The target was a DUF3168 domain-containing protein, or possibly one domain of it, and the site was a mostly helical surface with a few loop residues around it. The binder was a nanobody, numbered sequentially along its chain rather than by an antibody scheme.

Target sequence: MIDVESQIYTPIAVALRETFPGIDVSGEYVKAPSAFPHVSIVEQDNYPTLEHLSTSDKEQFATLMYEVNVYSNKSTSKKSQCRNIMKVIDDLMYQRNFTRISLSPIPNLENASIYRLVARYRAETDGTNLYRR

Starting nanobody: QVQLQESGGGLVQPGGSLRLSCAASGRTISIIPMSWFRQAPGKEREFVATALGSSGETFYADSVQGRFTVSRDNAKNTVYLQMNSLKPEDTAVYYCAILALWLGNQVYIYWGQGTQVTVSS

Here is the predicted structure of the unmutated complex.
Amino acid sequence: MIDVESQIYTPIAVALRETFPGIDVSGEYVKAPSAFPHVSIVEQDNYPTLEHLSTSDKEQFATLMYEVNVYSNKSTSKKSQCRNIMKVIDDLMYQRNFTRISLSPIPNLENASIYRLVARYRAETDGTNLYRR
Amino acid sequence: QVQLQESGGGLVQPGGSLRLSCAASGRTISIIPMSWFRQAPGKEREFVATALGSSGETFYADSVQGRFTVSRDNAKNTVYLQMNSLKPEDTAVYYCAILALWLGNQVYIYWGQGTQVTVSS
């Protein structure tokens, strides 16, 4: 298994904590965040890139799938807060050669005061570099 | 080996304006997010503004929204912070920063040395 998770998560978490004081950032999904704003940045999938398997059948490349969730309950500006946080994440993911597959709001049916954005990202890696697909 | 050099700080009266510059050397910054921070004596460093990379989008801390404007001049490899309607509360050392720069599997953080802004009558 090619493992680059900490190289992706840690710099983004640091940048978010510097930019947005008090932001709660997790490398694991949290179903019901208790602190806001909340961000999860999760490697959802890591699988060998079958098109690049060597003749020795060694894993040379892996495809990574990331899911990013941003939550805010800021009374008059929760949408703009989520969007500003996501813009920082999106720019860093782009610099790291991820492609954004989707970005959409998800309704919180249990608490309408919470605004949630979800984005999904994909990249390919050899363990050293990430490549935009 | 990126270096960031701030300039343009100084003493200004309340309600005045200053323009800070952050000149980068060692790497082109045109597609790299650039941020401004400030630190007042005895306080923690706080975020001021960001100019995002290729999108050109900008955003600001609530305390400076509507008064400060961040911009880029890619030909000069420089980012600016235009500060208008300055208040004594804006007194601080101002820093420009790159919070994450990936080169291969390495990530780098760069801070300038800072420029002093003093707002007093």

All structures and changes in binding here came from computation, and none was measured. Every substitution was in the nanobody, and each step was compared with the working design, meaning the best one up to that point.

Step 1 changed W to L at position 102 and G to S at position 104, both in CDR3. W102 had rested against target P11, I12, L92, Q95 and R96 and hydrogen-bonded to the Q7 backbone, while the G104 backbone bonded to target R96. The pair was predicted to destabilize the complex severely, and no reliable binding position emerged. Leucine probably could not cover the surface the indole had spanned, though the substitutions were not separated here.

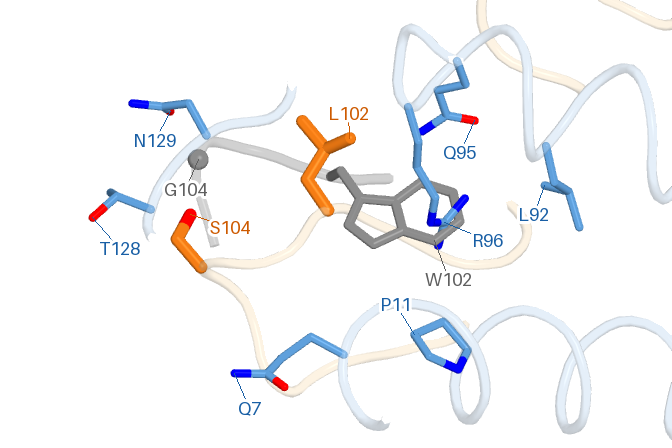
W to L at 102 and G to S at 104 near target Q7, P11, L92, Q95 and R96, with old side chains gray, new ones orange and target residues blue. Here and below, any dashes link polar atoms that lie close in one sampled model; the text counts only contacts that most of the models share.

Step 2 combined E to W at position 57 in CDR2 with L to W at position 99 in CDR3. E57 had formed a salt bridge with target K87, and L99 had touched target A15. This variant underperformed badly in silico and could not be placed with confidence. Either large ring may have crowded the interface.

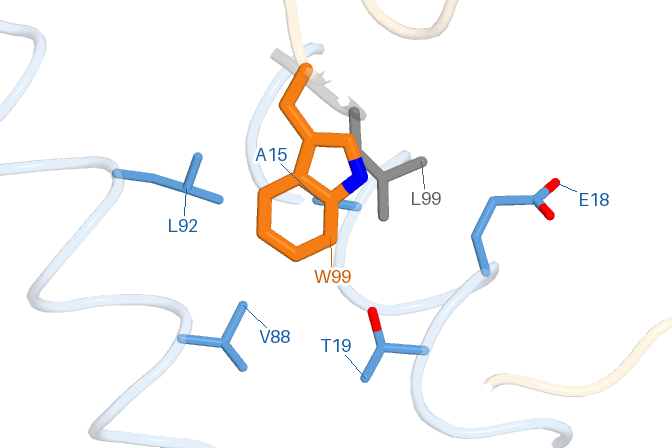
L to W at 99, with target A15, E18, T19, V88 and L92.

Step 3 was S to T at position 54, where the CDR2 serine had only grazed target D91 and Y94. It underperformed in silico. The threonine lay against Y94 and hydrogen-bonded to D91 through both backbone and side chain, so the contacts did not explain the loss.

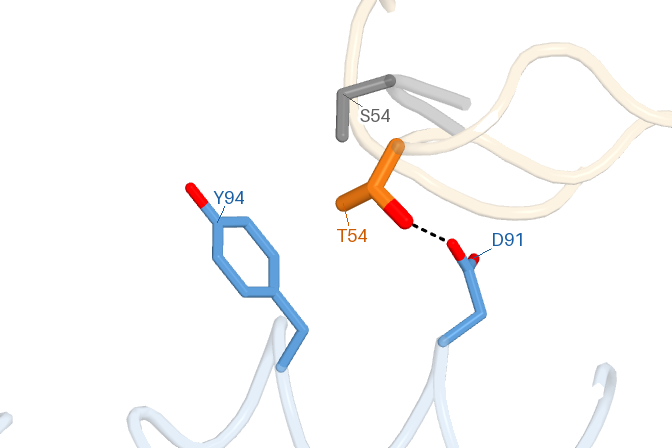
S to T at 54 beside target D91 and Y94.

In step 4, L to F at position 52 replaced a CDR2 side chain lying against target K87 and D91. The prediction was a strongly destabilized complex, with no dependable binding position. A rigid aromatic ring likely fitted poorly where leucine had nestled against the helix.

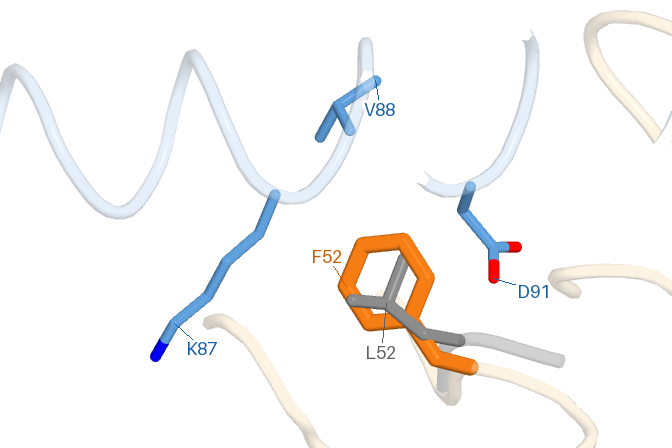
L to F at 52 near target K87, V88 and D91, with the variant laid onto the earlier design's pose.

Step 5 tried G to E at position 53, whose backbone had hydrogen-bonded to target D91. It underperformed by a wide margin in silico, and its placement was uncertain. There may have been little room for a side chain, and a carboxylate beside D91 would add repulsion.

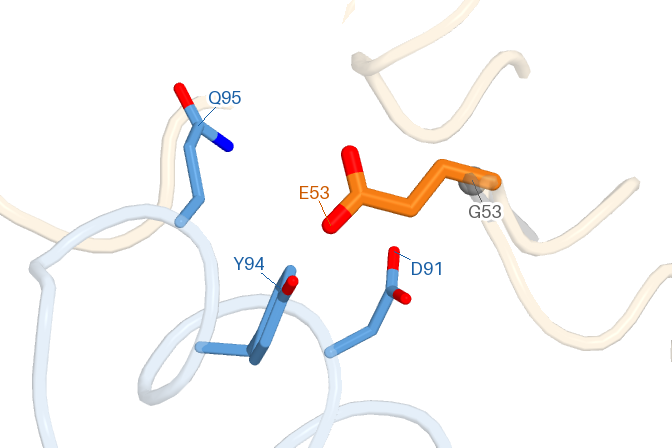
G to E at 53 near target D91, Y94 and Q95, with the variant laid onto the earlier design's pose.

Step 6 paired S to T at position 55 with E to G at position 57. S55 had made no lasting contact, whereas E57 held the salt bridge to target K87. Together they were predicted to stabilize the complex, and this became the working design. T55 hydrogen-bonded to target D91 through backbone and side chain and leaned on D91 and Y94, as suits a residue with both a hydroxyl and a methyl group. That may have outweighed losing the salt bridge, the A100 backbone bond to target Q95 and the N105 packing against target T128. Glycine might also have eased the CDR2 turn, so neither substitution could take sole credit.

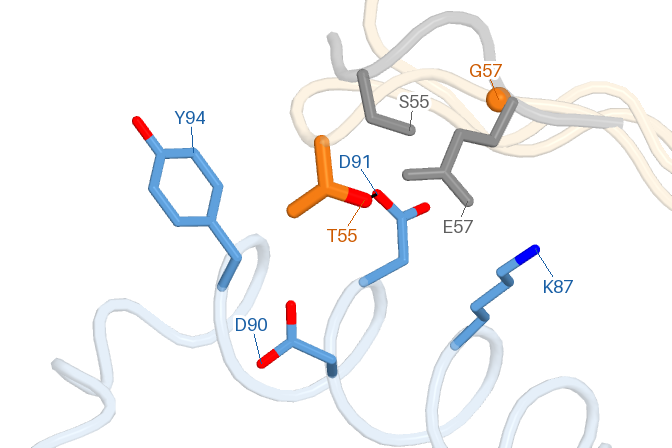
S to T at 55 and E to G at 57, with target K87, D90, D91 and Y94.

Step 7 brought G to Y at position 53 and A to S at position 100. The glycine backbone had bonded to target D91, and A100 had lightly brushed target L92 and Q95. Heavy destabilization was predicted, without a trustworthy arrangement of the two chains. Crowding at 53 would agree with step 5, although the serine could have contributed.

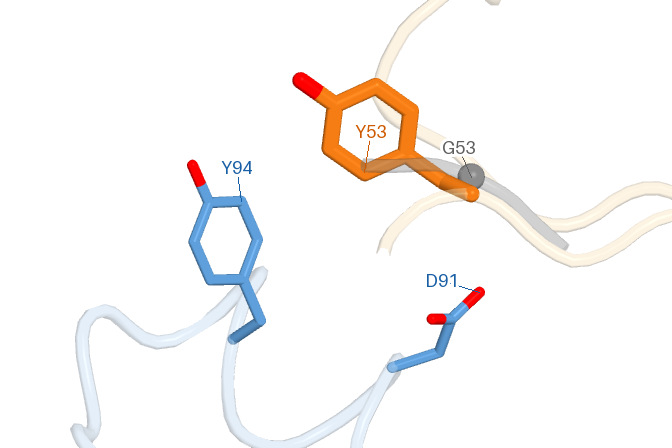
G to Y at 53 beside target D91 and Y94.

Step 8 made T to L at position 58 and L to R at position 101. These residues had only skimmed target K87 and Q95, respectively. In silico the variant underperformed sharply and found no convincing binding position. Such faint original contacts left the cause unclear.

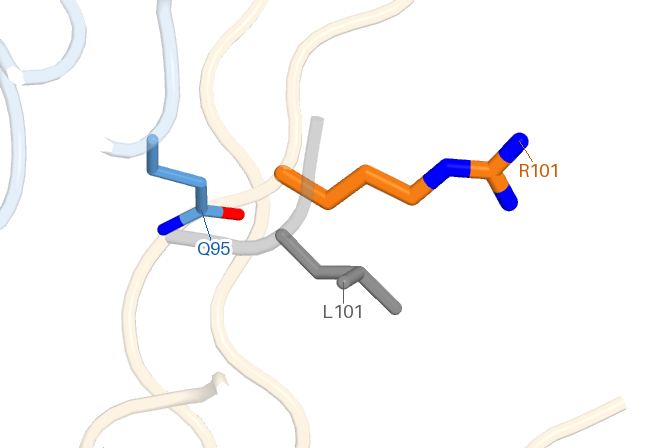
L to R at 101 near target Q95, with the variant laid onto the earlier design's pose.

Step 9 comprised I to L at position 31 in CDR1, S to A at position 54 and I to T at position 109 in CDR3. I31 had no stable contact, S54 now touched target Y94 and bonded to D91 through its backbone, and I109 grazed target V14. The trio outperformed the working design in silico and replaced it. A54 kept the serine's contacts, while L31 and T109 made no persistent ones. The hydroxyl at 54 therefore seemed dispensable, but the source of the gain was unresolved.

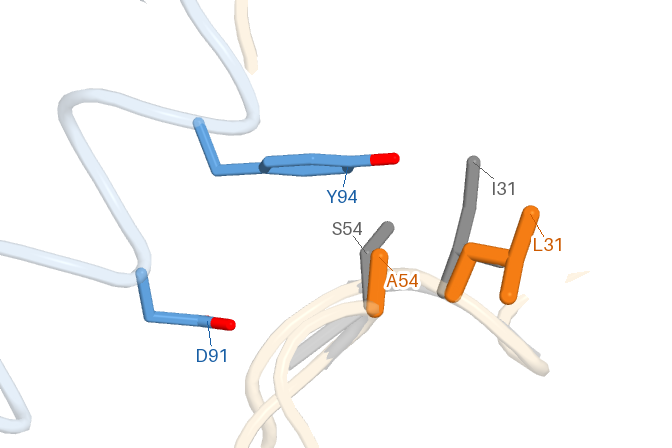
S to A at 54 and I to L at 31, with target D91 and Y94.

Step 10 joined G to A at position 53 with N to Y at position 105. G53 had its backbone bond to target D91, and N105 lay against target T128. These substitutions were predicted to destabilize the complex. A53 kept its bond and the Y105 backbone bonded to target Q7, but T55 no longer nestled against D91 and Y94. Even a methyl at 53 may have nudged CDR2, though the tyrosine could also have been responsible.

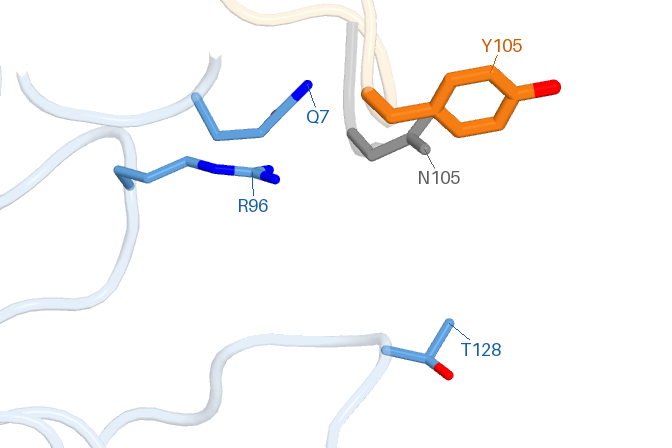
N to Y at 105, with target Q7, R96 and T128.

Step 11 changed I to F at position 29, L to I at position 101 and W to L at position 102. I29 had no regular contact, and L101 brushed target Q95. W102 covered target Q7, P11, Q95 and R96, with a backbone bond to Q95. The variant greatly underperformed in silico. F29 and I101 made no sustained contacts, and L102 only just reached Q7 and R96. Binder I32 gained contact with Q95, while T55 lost its packing against target D91. Losing the broad indole was again the likeliest cause.

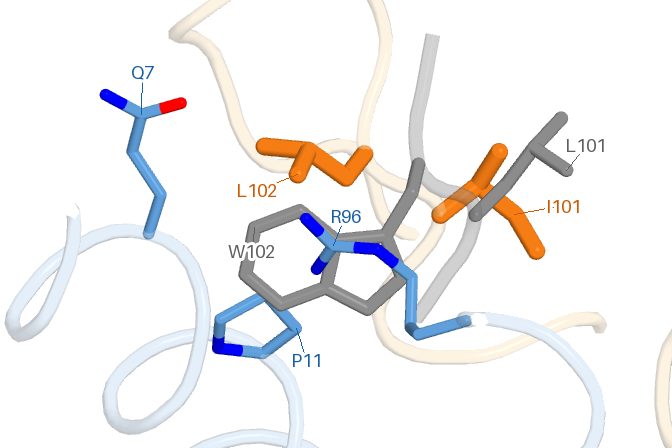
W to L at 102 and L to I at 101 near target Q7, P11 and R96, with the old binder laid onto the new pose.

Step 12 was G to R at position 56, where the glycine had been in marginal contact with target D91. A large destabilization was predicted. The arginine formed salt bridges with target D90 and D91 and lay along D91 and Y94, but it also approached the like charge of target R100. Meanwhile, A54 and T55 lost their backbone bonds to D91, and A54 left Y94. The new salt bridges apparently did not repay the disruption of the loop.

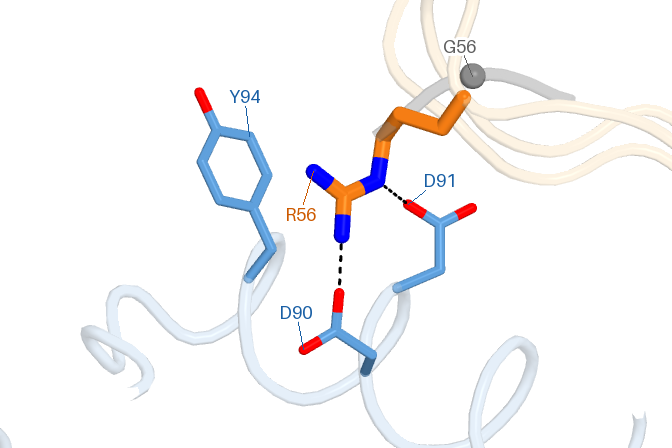
G to R at 56, with target D90, D91 and Y94.

Step 13 substituted F to L at position 59, a CDR2 residue touching target T19, F20, N84 and V88. Leucine outperformed phenylalanine in silico and was carried forward. It retained only F20 and V88, the hydrophobic part of that patch. The smaller side chain may have fitted there without pressing on the polar T19 and N84.

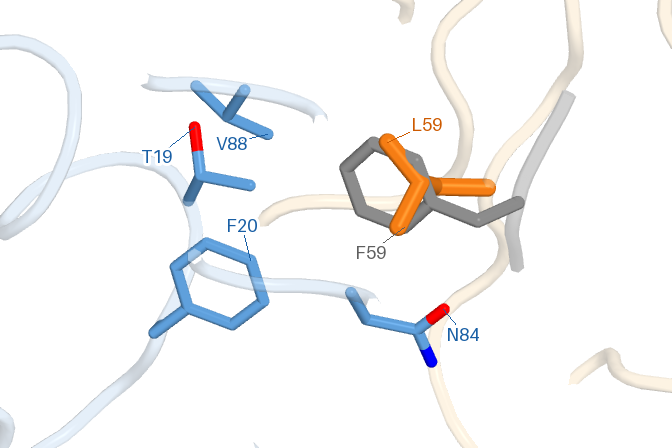
F to L at 59 among target T19, F20, N84 and V88.

Step 14 tested G to S at position 104 alone, where the glycine by then had no consistent contact. Predicted stability was essentially unchanged, and the working design kept glycine. The serine did not engage the target either. This pointed to the tryptophan substitution as the problem in step 1, although the surrounding design had since changed.

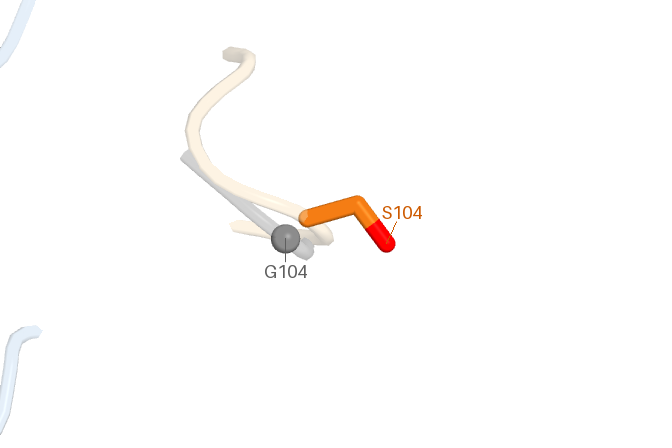
G to S at 104, with no target residue close enough to be drawn.

Step 15 made A to E at position 100, L to I at position 101 and W to G at position 102. A100 had grazed target P11, L92 and Q95, and L101 had grazed Q95. W102 had lain across target Q7, Q95 and R96, its backbone bonded to Q95. The complex was predicted to be far less stable. The binder shifted, with I101 moving against P11, L92 and R96 and taking over the Q95 bond, while E100 and G102 scarcely reached the target. Isoleucine seemed a poor stand-in for the indole, though the added charge may also have hurt.

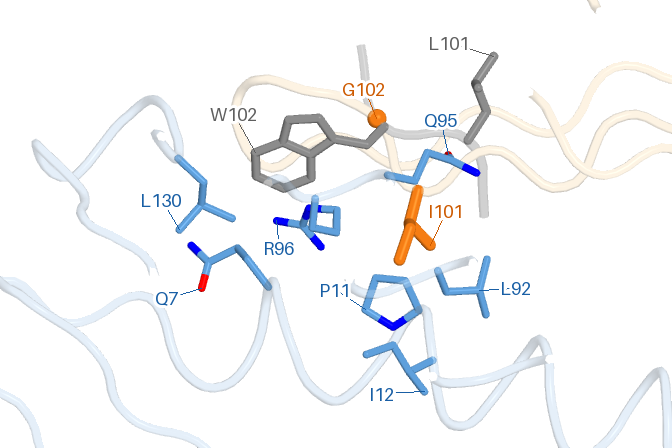
W to G at 102 and L to I at 101, with target Q7, P11, I12, L92, Q95, R96 and L130.

Step 16 combined T to I at position 58 with L to F at position 59. T58 had no enduring contact, and L59 sat against target F20 and V88. The pair underperformed in silico. I58 stayed out of the interface, and F59 again touched T19 and N84 as well. This agreed with step 13, although an effect of the isoleucine could not be excluded.

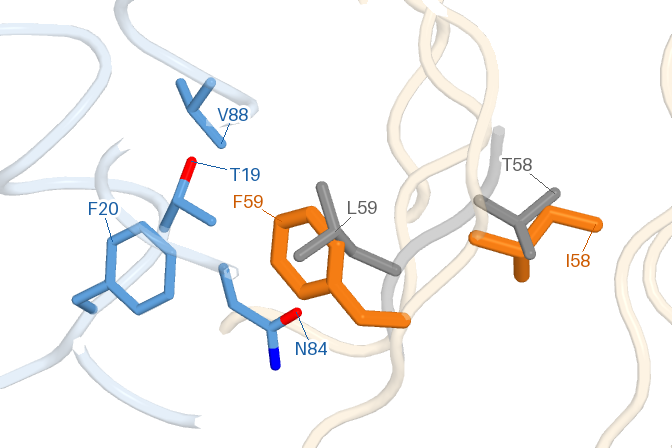
L to F at 59 and T to I at 58, with target T19, F20, N84 and V88.

Step 17 introduced G to R at position 53 and L to I at position 99. The G53 backbone had bonded to target D91, and L99 had touched target A15. They were predicted to destabilize the complex greatly. I99 still touched A15. R53 kept the backbone bond, formed salt bridges with target D90 and D91 and lay against D91 and Y94, but T55 lost its hydrogen bonds and packing with D91. As in step 12, arginine appeared to displace a better arrangement.

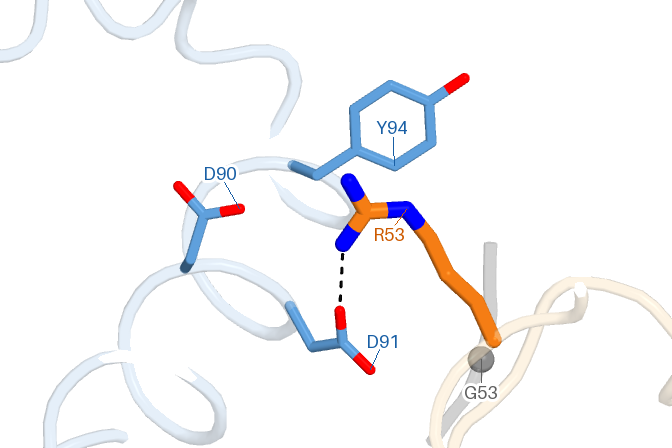
G to R at 53 beside target D90, D91 and Y94.

The best design overall came from step 13. It carried I to L at 31, S to A at 54, S to T at 55, E to G at 57, F to L at 59 and I to T at 109. It far outperformed the starting nanobody in silico, with a confidently predicted interface.

Final nanobody: QVQLQESGGGLVQPGGSLRLSCAASGRTISLIPMSWFRQAPGKEREFVATALGATGGTLYADSVQGRFTVSRDNAKNTVYLQMNSLKPEDTAVYYCAILALWLGNQVYTYWGQGTQVTVSS

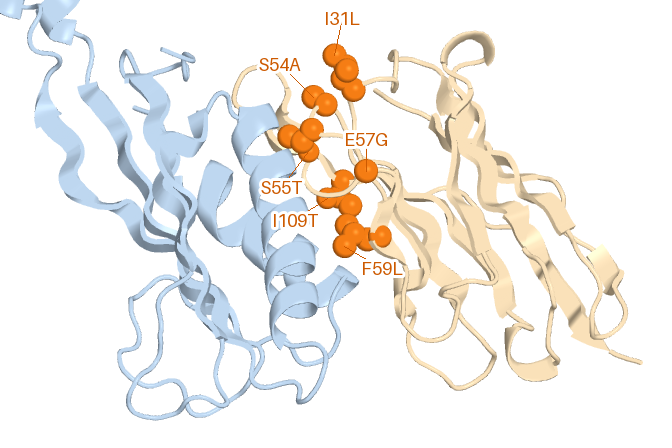
The whole final complex, with the target pale blue, the binder pale orange and side chains that differ from the start as orange spheres.

For this target, the predictions favored a compact CDR2 around target D91 and Y94, with the backbones of binder positions 53 to 55 hydrogen-bonding to D91. That meant leucine at 52, glycine at 53 and 56, a small residue such as alanine at 54, and threonine at 55. They also favored leucine at 59 against target F20 and V88, and tryptophan at 102 across target Q7, Q95 and R96.

Supporting contacts came from binder L99 on target A15, V107 on P11 and N105 on the T128 backbone. In the framework, F37 and F47 rested on target E18 and T19, and R45 and D62 formed salt bridges with target E18 and K74. These framework residues were never varied, so their importance remained untested.

The predictions argued against aromatic bulk at 52 or 59, shrinking the side chain at 102, adding any of the tested side chains at 53, and using arginine at 53 or 56 to reach target D90 and D91. Extra contacts or salt bridges were not enough on their own, and the modelled complex fared best when the close fit of CDR2 around D91 was preserved.